Researcher: The target is an importin N-terminal domain-containing protein from jawed vertebrates, possibly just one domain of it: MPAIMTMLADHAARQLLDFSQKLDINLLDNVVNCLYHGEGAQQRMAQEVLTHLKEHPDAWTRVDTILEFSQNMNTKYYGLQILENVIKTRWKILPRNQCEVVKHRKQSM

The starting design is a 75-residue minibinder: ELEELLESAFEFFEEFARNNSDSGAASLFLRALRRVLELMKSIESSHGSHHSHIVRRIRREAERLAEDFYDFFRQ

The two are predicted to dock like this:
């Protein structure tokens, strides 16, 4: 059982932190469930994966999908944390040129 | 207050997306904001769930999100 759990945790990290692939909502929900209902190494691994995902600069691109398709309120809460973290770092989610164009148009009006 | 701030952010980026040809990042961010607003409306209409721990955590996080957007619009 521990070896199978370790393999699942490694799989979760690879899948959830690889932004070239579609988000696997069921996998994310399972990892979140491990955080809240798991024990020992499983819980610690879930926390590590979710912390790395939350701090990833591209994590905000997943939030639309998370909030739309997850039926787990703990996972939705996690999605809000991702979104707030990106907003606190400002402008990472918008290309700089596009932000400058918007500001100039609003100011000139 | 929370809904007002989120709605203001939503209107701003919606106008931007409509008027300036899509920024892919802006459009994706607006969809995430729309989901947050829908989640808050769902929670507010659910009479018994206001007392659960997760619902209170979600409200608090949405309040922090709205405050961060307020700072964004001041600039």
């Amino acid at each position: 059982m521990p070896a199978i759990m370790t393999m699942l945790a490694d799989h979760a990290a690879r899948q959830l932190l690889d932004f070239s692939q579609k988000l696997d909502i069921n996998l994310l929900d399972n990892v979140v469930n491990c955080l809240y209902h798991g024990e020992g190494a499983q819980q610690r691994m879930a926390q590590e994966v979710l912390t790395h995902l939350k701090e990833h600069p591209d994590a905000w691109t997943r939030v639309d999908t998370i909030l739309e398709f997850s039926q787990n309120m703990n996972t939705k809460y996690y999605g809000l944390q991702i979104l707030e973290n990106v907003i606190k770092t400002r402008w990472k989610i918008l290309p700089r040129n596009q932000c400058e164009v918007v500001k100039h148009r609003k100011q000139s009006m | 207050e929370l809904e007002e701030l989120l709605e203001s952010a939503f209107e701003f980026f919606e106008e931007f997306a409509r008027n300036n040809s899509d920024s892919g990042a802006a459009s994706l961010f607006l969809r995430a904001l729309r989901r947050v607003l829908e989640l808050m409306k769902s929670i507010e209409s659910s009479h018994g769930s206001h007392h659960s721990h997760i619902v209170r955590r979600i409200r608090r996080e949405a309040e922090r999100l709205a405050e961060d957007f307020y700072d964004f619009f001041r600039q």

Where do they meet?

Modeller: Binder helices 2 and 3 cover a hydrophobic, mostly helical target surface including W60, Y77, L80, L83 and I87, bordered by the target's acidic D64, E68 and E84. All structures and effects on binding here are computed, not measured.

Researcher: The first step changes the binder by D68->A. This helix 3 aspartate touches target I87 and lies near E84. What happens?

Modeller: Predicted binding is stronger, so this becomes the parent, the design that later steps build on. A68 touches target I87 and K88. Relief of repulsion from E84 is the likely reason, though salt bridges also shift elsewhere.

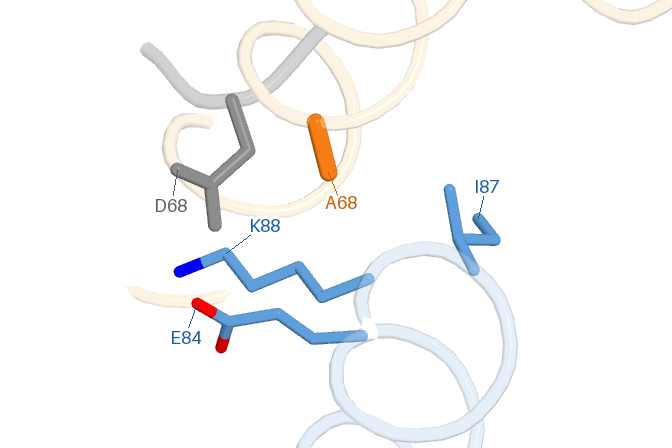
D68->A, with the old side chain gray, the new one orange, and target E84, I87 and K88 blue. These views use one predicted model apiece and draw its polar contacts as dashes; some don't hold up in repeat predictions, and the text doesn't count them.

Researcher: What about S8->N/F12->K/R64->E/L65->D? In helix 1, S8 grazes target K106 and F12 touches V102 and K106. R64 meets target E84, and L65 covers L83 and I87.

Modeller: Predicted binding is much weaker, with no reliable pose. Acids facing E84 and a hydrophobic patch are plausible causes.

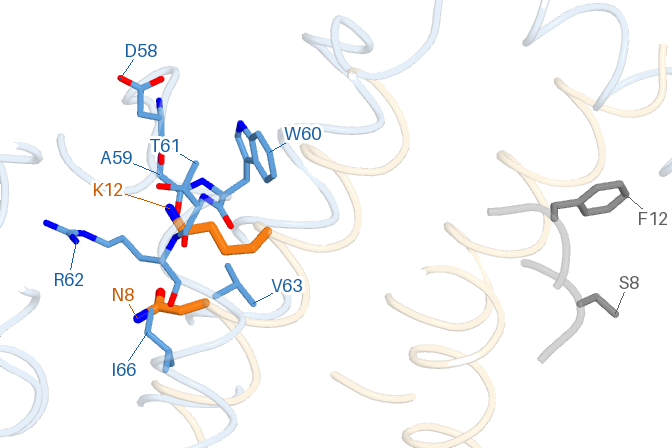
F12->K and S8->N overlaid on the parent's pose, with target W60, T61 and V63.

Researcher: And R35->N/L39->I/R57->Y? In helix 2, R35 forms salt bridges with target D64 and E68, and L39 touches K76. R57 rests on target Y77.

Modeller: The prediction is far weaker binding. N35 hydrogen-bonds to the target's D64 backbone but loses both salt bridges, probably the main cost, since I39 and Y57 keep the old partners.

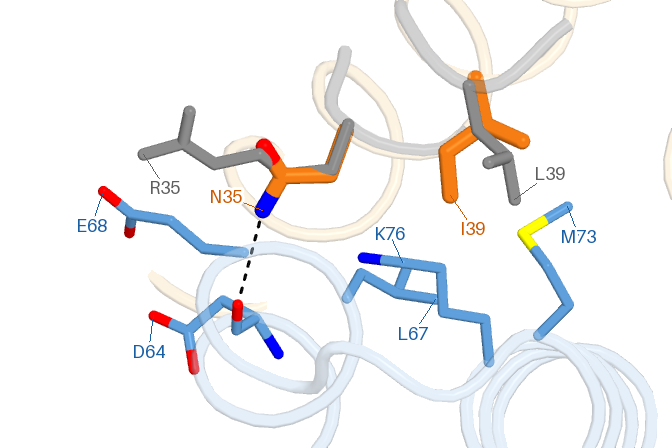
R35->N and L39->I with target D64, L67, E68 and K76.

Researcher: V36->Y replaces a helix 2 valine lying against target L80. How does it fare?

Modeller: This change alone makes predicted binding much weaker and leaves the binder's placement uncertain. Tyrosine is probably too large for the space.

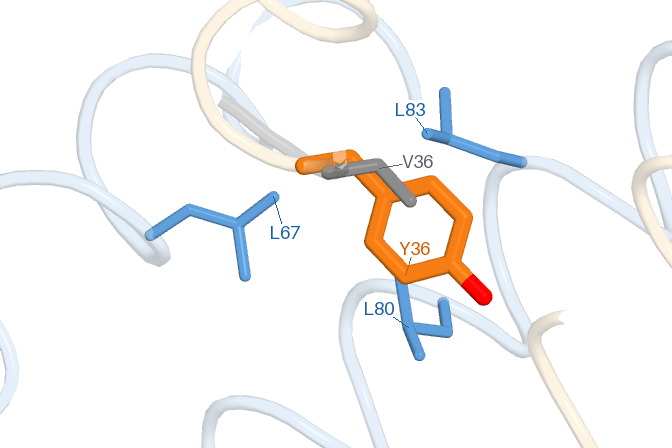
V36->Y overlaid on the parent's pose, with target L67, L80 and L83.

Researcher: Next is R35->W/L39->V/F72->Y. R35 pairs with target D64 and E68, L39 meets target K76, and F72, in helix 3, touches target W91 and C99.

Modeller: Binding is predicted to be far weaker, and no dependable pose emerges. Tryptophan cannot form arginine's salt bridges, though the other changes may contribute.

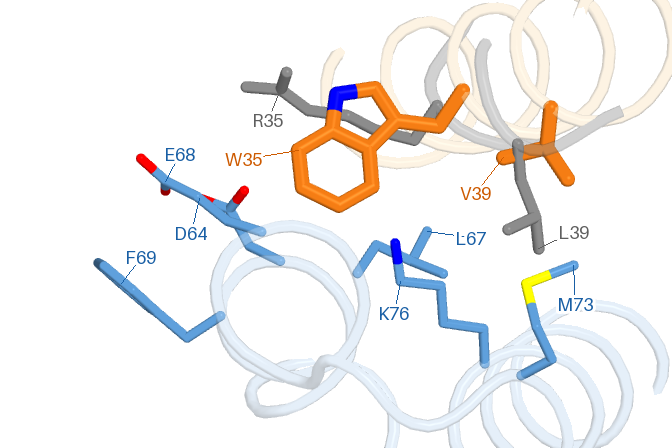
R35->W and L39->V with target D64, E68 and K76.

Researcher: What of F13->I/I58->V/E61->Q? F13 has no steady contact. In helix 3, I58 touches target M73, Y77 and L80, while E61 touches target Y77, L80 and Q81 near E84.

Modeller: Predicted binding is about the same, so the parent stays. Q61 hydrogen-bonds to target E84, while V58 no longer reaches L80. The gain and loss may cancel.

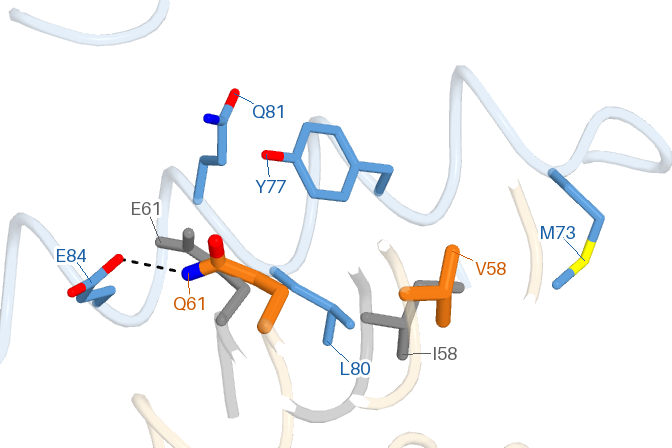
E61->Q and I58->V with target Y77, L80 and E84.

Researcher: And F16->L/I54->Y/A68->F? F16, in helix 1, touches target P95 and Q98. I54 meets target M73, N74 and Y77, and A68 meets I87 and K88.

Modeller: Much weaker binding is predicted, without a trustworthy pose. The new rings on helix 3 might crowd the interface.

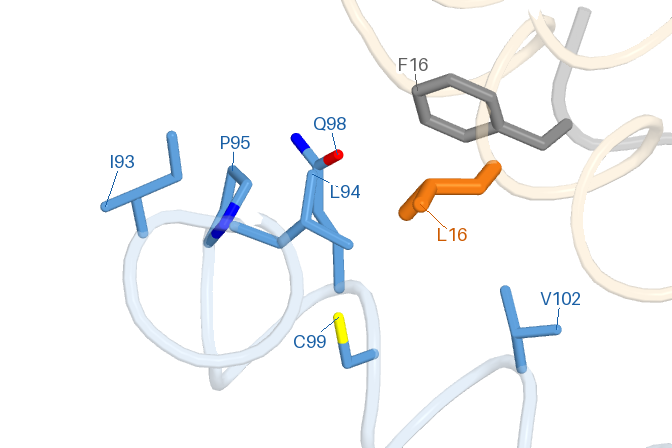
F16->L with target P95, Q98 and C99.

Researcher: L28->F/F29->P/R35->E lies within helix 2. L28 touches target W60 and T61, F29 sits among target W60, L83, I87, W91 and I93, and R35 pairs with D64 and E68.

Modeller: Predicted binding is far weaker. F28 retains only target W60, P29 only W91, and E35 faces a like charge in target E68. Lost packing, repulsion and proline's disruption of the helix could all contribute.

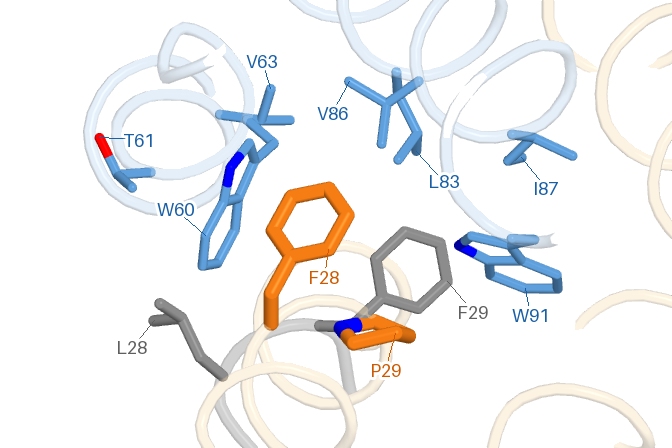
F29->P and L28->F with target W60, L83, I87 and W91.

Researcher: How about D22->G/G24->H/A25->D/F69->M? D22 and G24, around the start of helix 2, lack steady contacts. A25 touches target W60, and F69 touches target I87 and W91.

Modeller: Predicted binding is stronger, and all four changes carry forward. D25 still meets target W60, M69 keeps only I87, and G22 and H24 find no steady partner. The contacts don't explain the gain.

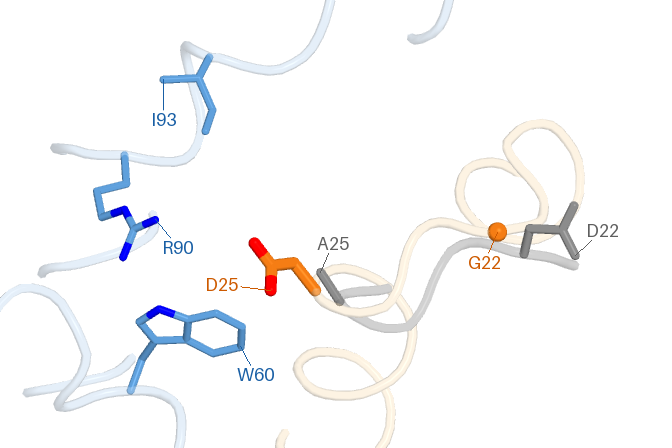
A25->D and D22->G with target W60, R90 and I93.

Researcher: What does F16->Y do? In this parent, F16 touches target Q98.

Modeller: Predicted binding hardly moves, and the parent stays. Y16 touches target P95 instead, apparently an even trade.

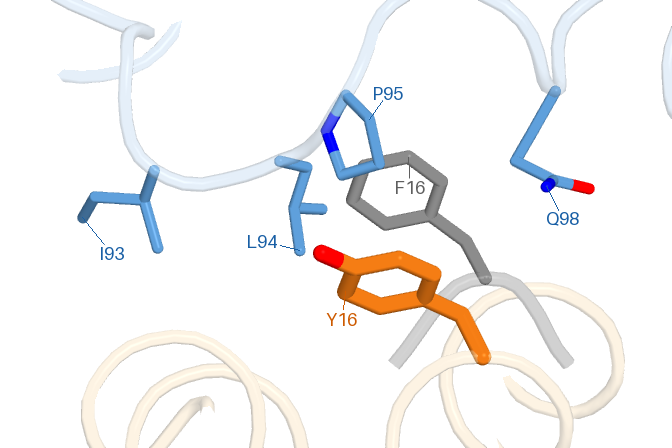
F16->Y with target P95 and Q98, the parent overlaid on the new pose.

Researcher: And H50->Y, at a loop residue with no lasting target contact?

Modeller: Predicted binding is essentially unchanged, presumably because tyrosine also stays clear of the target. It is not kept.

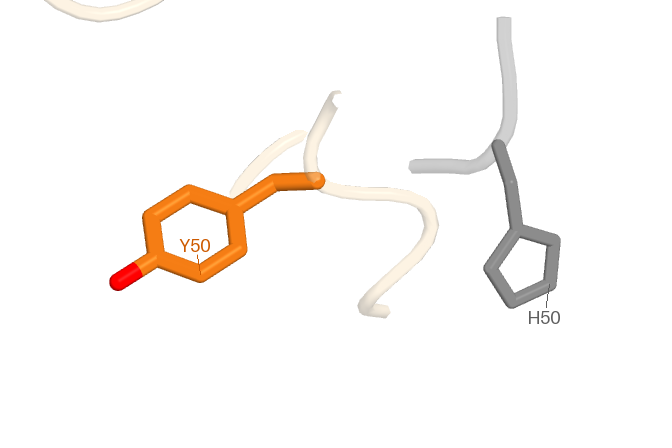
H50->Y, with no target residue near enough to draw.

Researcher: Next is D25->G/F29->L/L65->Q/F72->G. D25 and F29 touch target W60, F29 and L65 share target L83 and I87, and F72 meets target W91, L94 and C99.

Modeller: Predicted binding becomes much weaker, with no convincing pose. Smaller or more polar side chains probably cover the hydrophobic surface poorly, and glycines may loosen the helices.

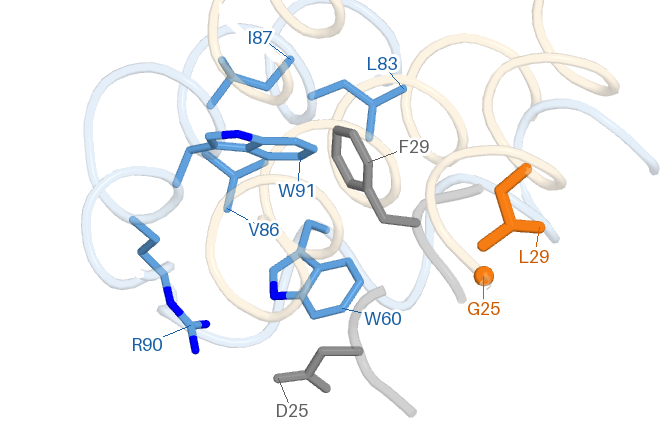
F29->L and D25->G overlaid on the parent's pose, with target W60, L83 and I87.

Researcher: What about L28->W/A62->R/R64->Y/F72->Y? L28 touches target W60 and T61, and A62 grazes L80. R64 forms a salt bridge with target E84, and F72 meets W91, L94 and C99.

Modeller: Far weaker binding is predicted, and the pose is unresolved. Arginine may be too bulky and charged beside target L80, but nothing isolates that change.

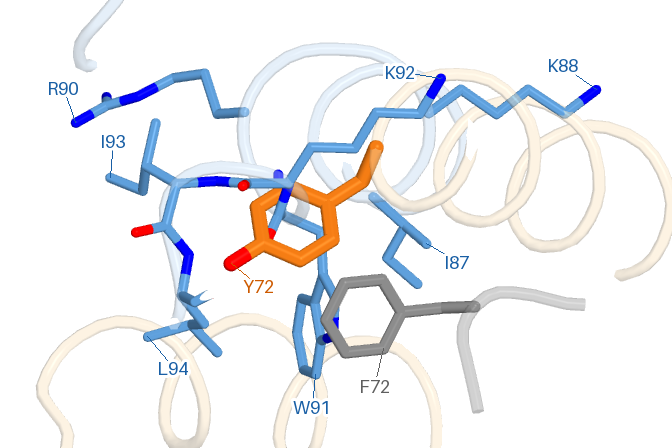
F72->Y overlaid on the parent's pose, with target W91 and L94.

Researcher: And S23->D/A32->I/R57->L? Loop residue S23 has no steady partner, A32 in helix 2 touches target V63, D64 and L83, and R57 rests on target Y77.

Modeller: Predicted binding is stronger, making this the parent. D23 hydrogen-bonds to target Q98, I32 additionally reaches target W60, and L57 keeps Y77. Binder D25 and F29 also gain target I93. Fuller packing and the hydrogen bond may both help.

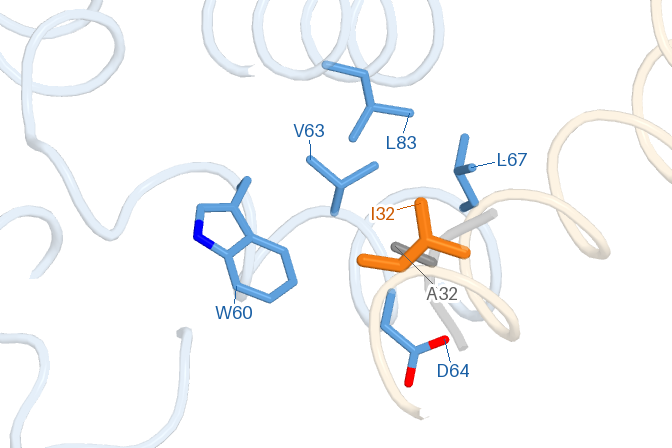
A32->I with target W60, V63, D64 and L83.

Researcher: How does F16->Y fare in this parent, where F16 touches target P95 and Q98?

Modeller: Here predicted binding is weaker. Y16 adds target L94, while binder D25 loses target I93. The cause is unclear, but the effect of the added hydroxyl seems to depend on the surrounding design.

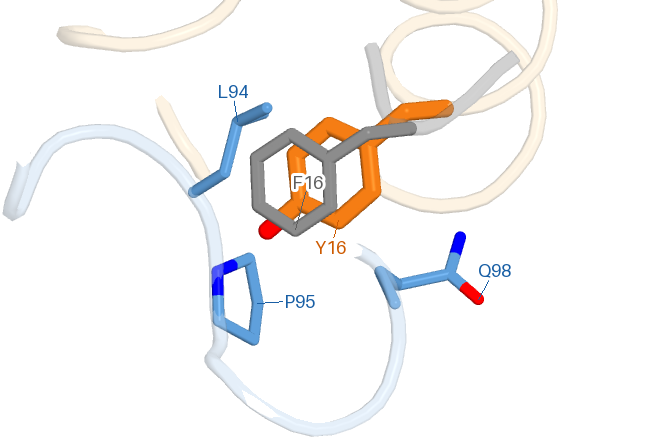
F16->Y with target L94, P95 and Q98, the parent overlaid on the new pose.

Researcher: What of E1->N/L65->I/F72->V? E1 has no steady contact, L65 touches target L83 and I87, and F72 meets target W91, L94, P95 and R96.

Modeller: Predicted binding is roughly level, and the parent stays. I65 meets target L80, L83 and E84, while V72 keeps only W91. Remaining hydrophobic may matter more here than exact shape.

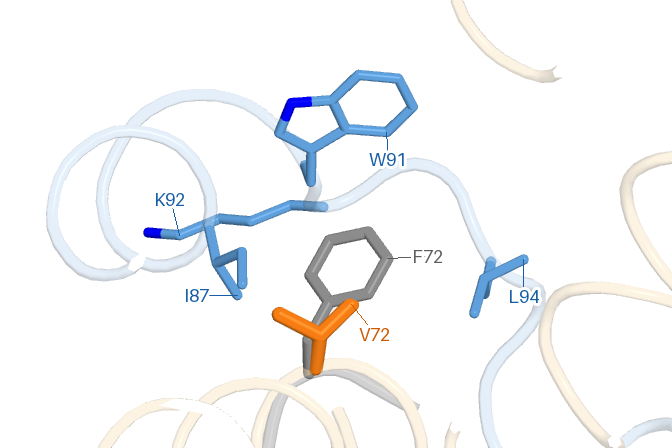
F72->V with target W91 and L94, the parent overlaid on the new pose.

Researcher: And F16->L/R31->N/R35->K/A68->I? F16 touches target P95 and Q98. Both arginines pair with target D64, R35 also with E68, and A68 meets target I87 and K88.

Modeller: The result is weaker predicted binding. K35 and I68 keep the old partners, but L16 shifts to target C99 and N31 only grazes D64. Losing R31's salt bridge is one plausible cause.

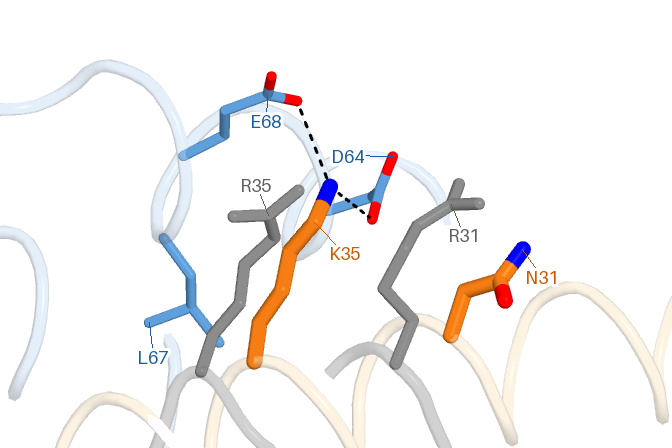
R35->K and R31->N with target D64, L67 and E68.

Researcher: Which design is best overall?

Modeller: It carries D22->G/S23->D/G24->H/A25->D/A32->I/R57->L/D68->A/F69->M, and its predicted binding is far stronger than the starting design's, with a confident pose: ELEELLESAFEFFEEFARNNSGDHDASLFLRILRRVLELMKSIESSHGSHHSHIVRLIRREAERLAEAMYDFFRQ

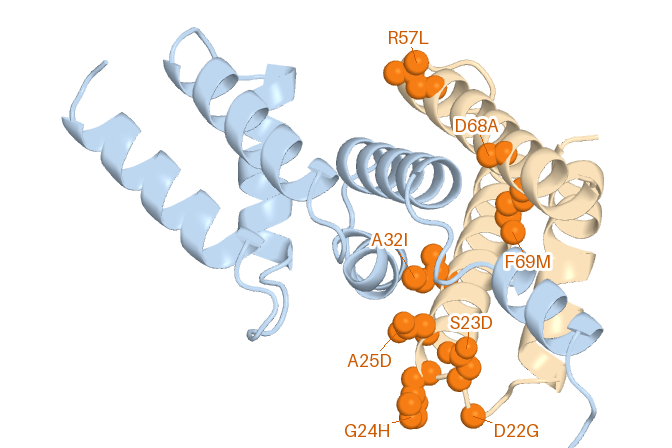
The final complex, with the target pale blue, the binder pale orange and changed side chains as orange spheres.

Researcher: What does this target want from a binder?

Modeller: The predictions favor a hydrophobic center, with binder F29 and I32 against target W60, a compact V36 on target L80, and leucine or isoleucine at 65 over target L83. Binder I54, L57 and I58 cover target Y77, and a nonpolar residue at 72 meets target W91.

At the edges, they favor positive charges at binder 31 and 35, facing the target's D64 and E68 patch, alanine over aspartate at 68, and phenylalanine at 16. Binder D23 may help through target Q98.

They argue against tyrosine at 36 and, less certainly because those changes come in groups, proline at 29, polar residues at 65, and acids facing the target's acids.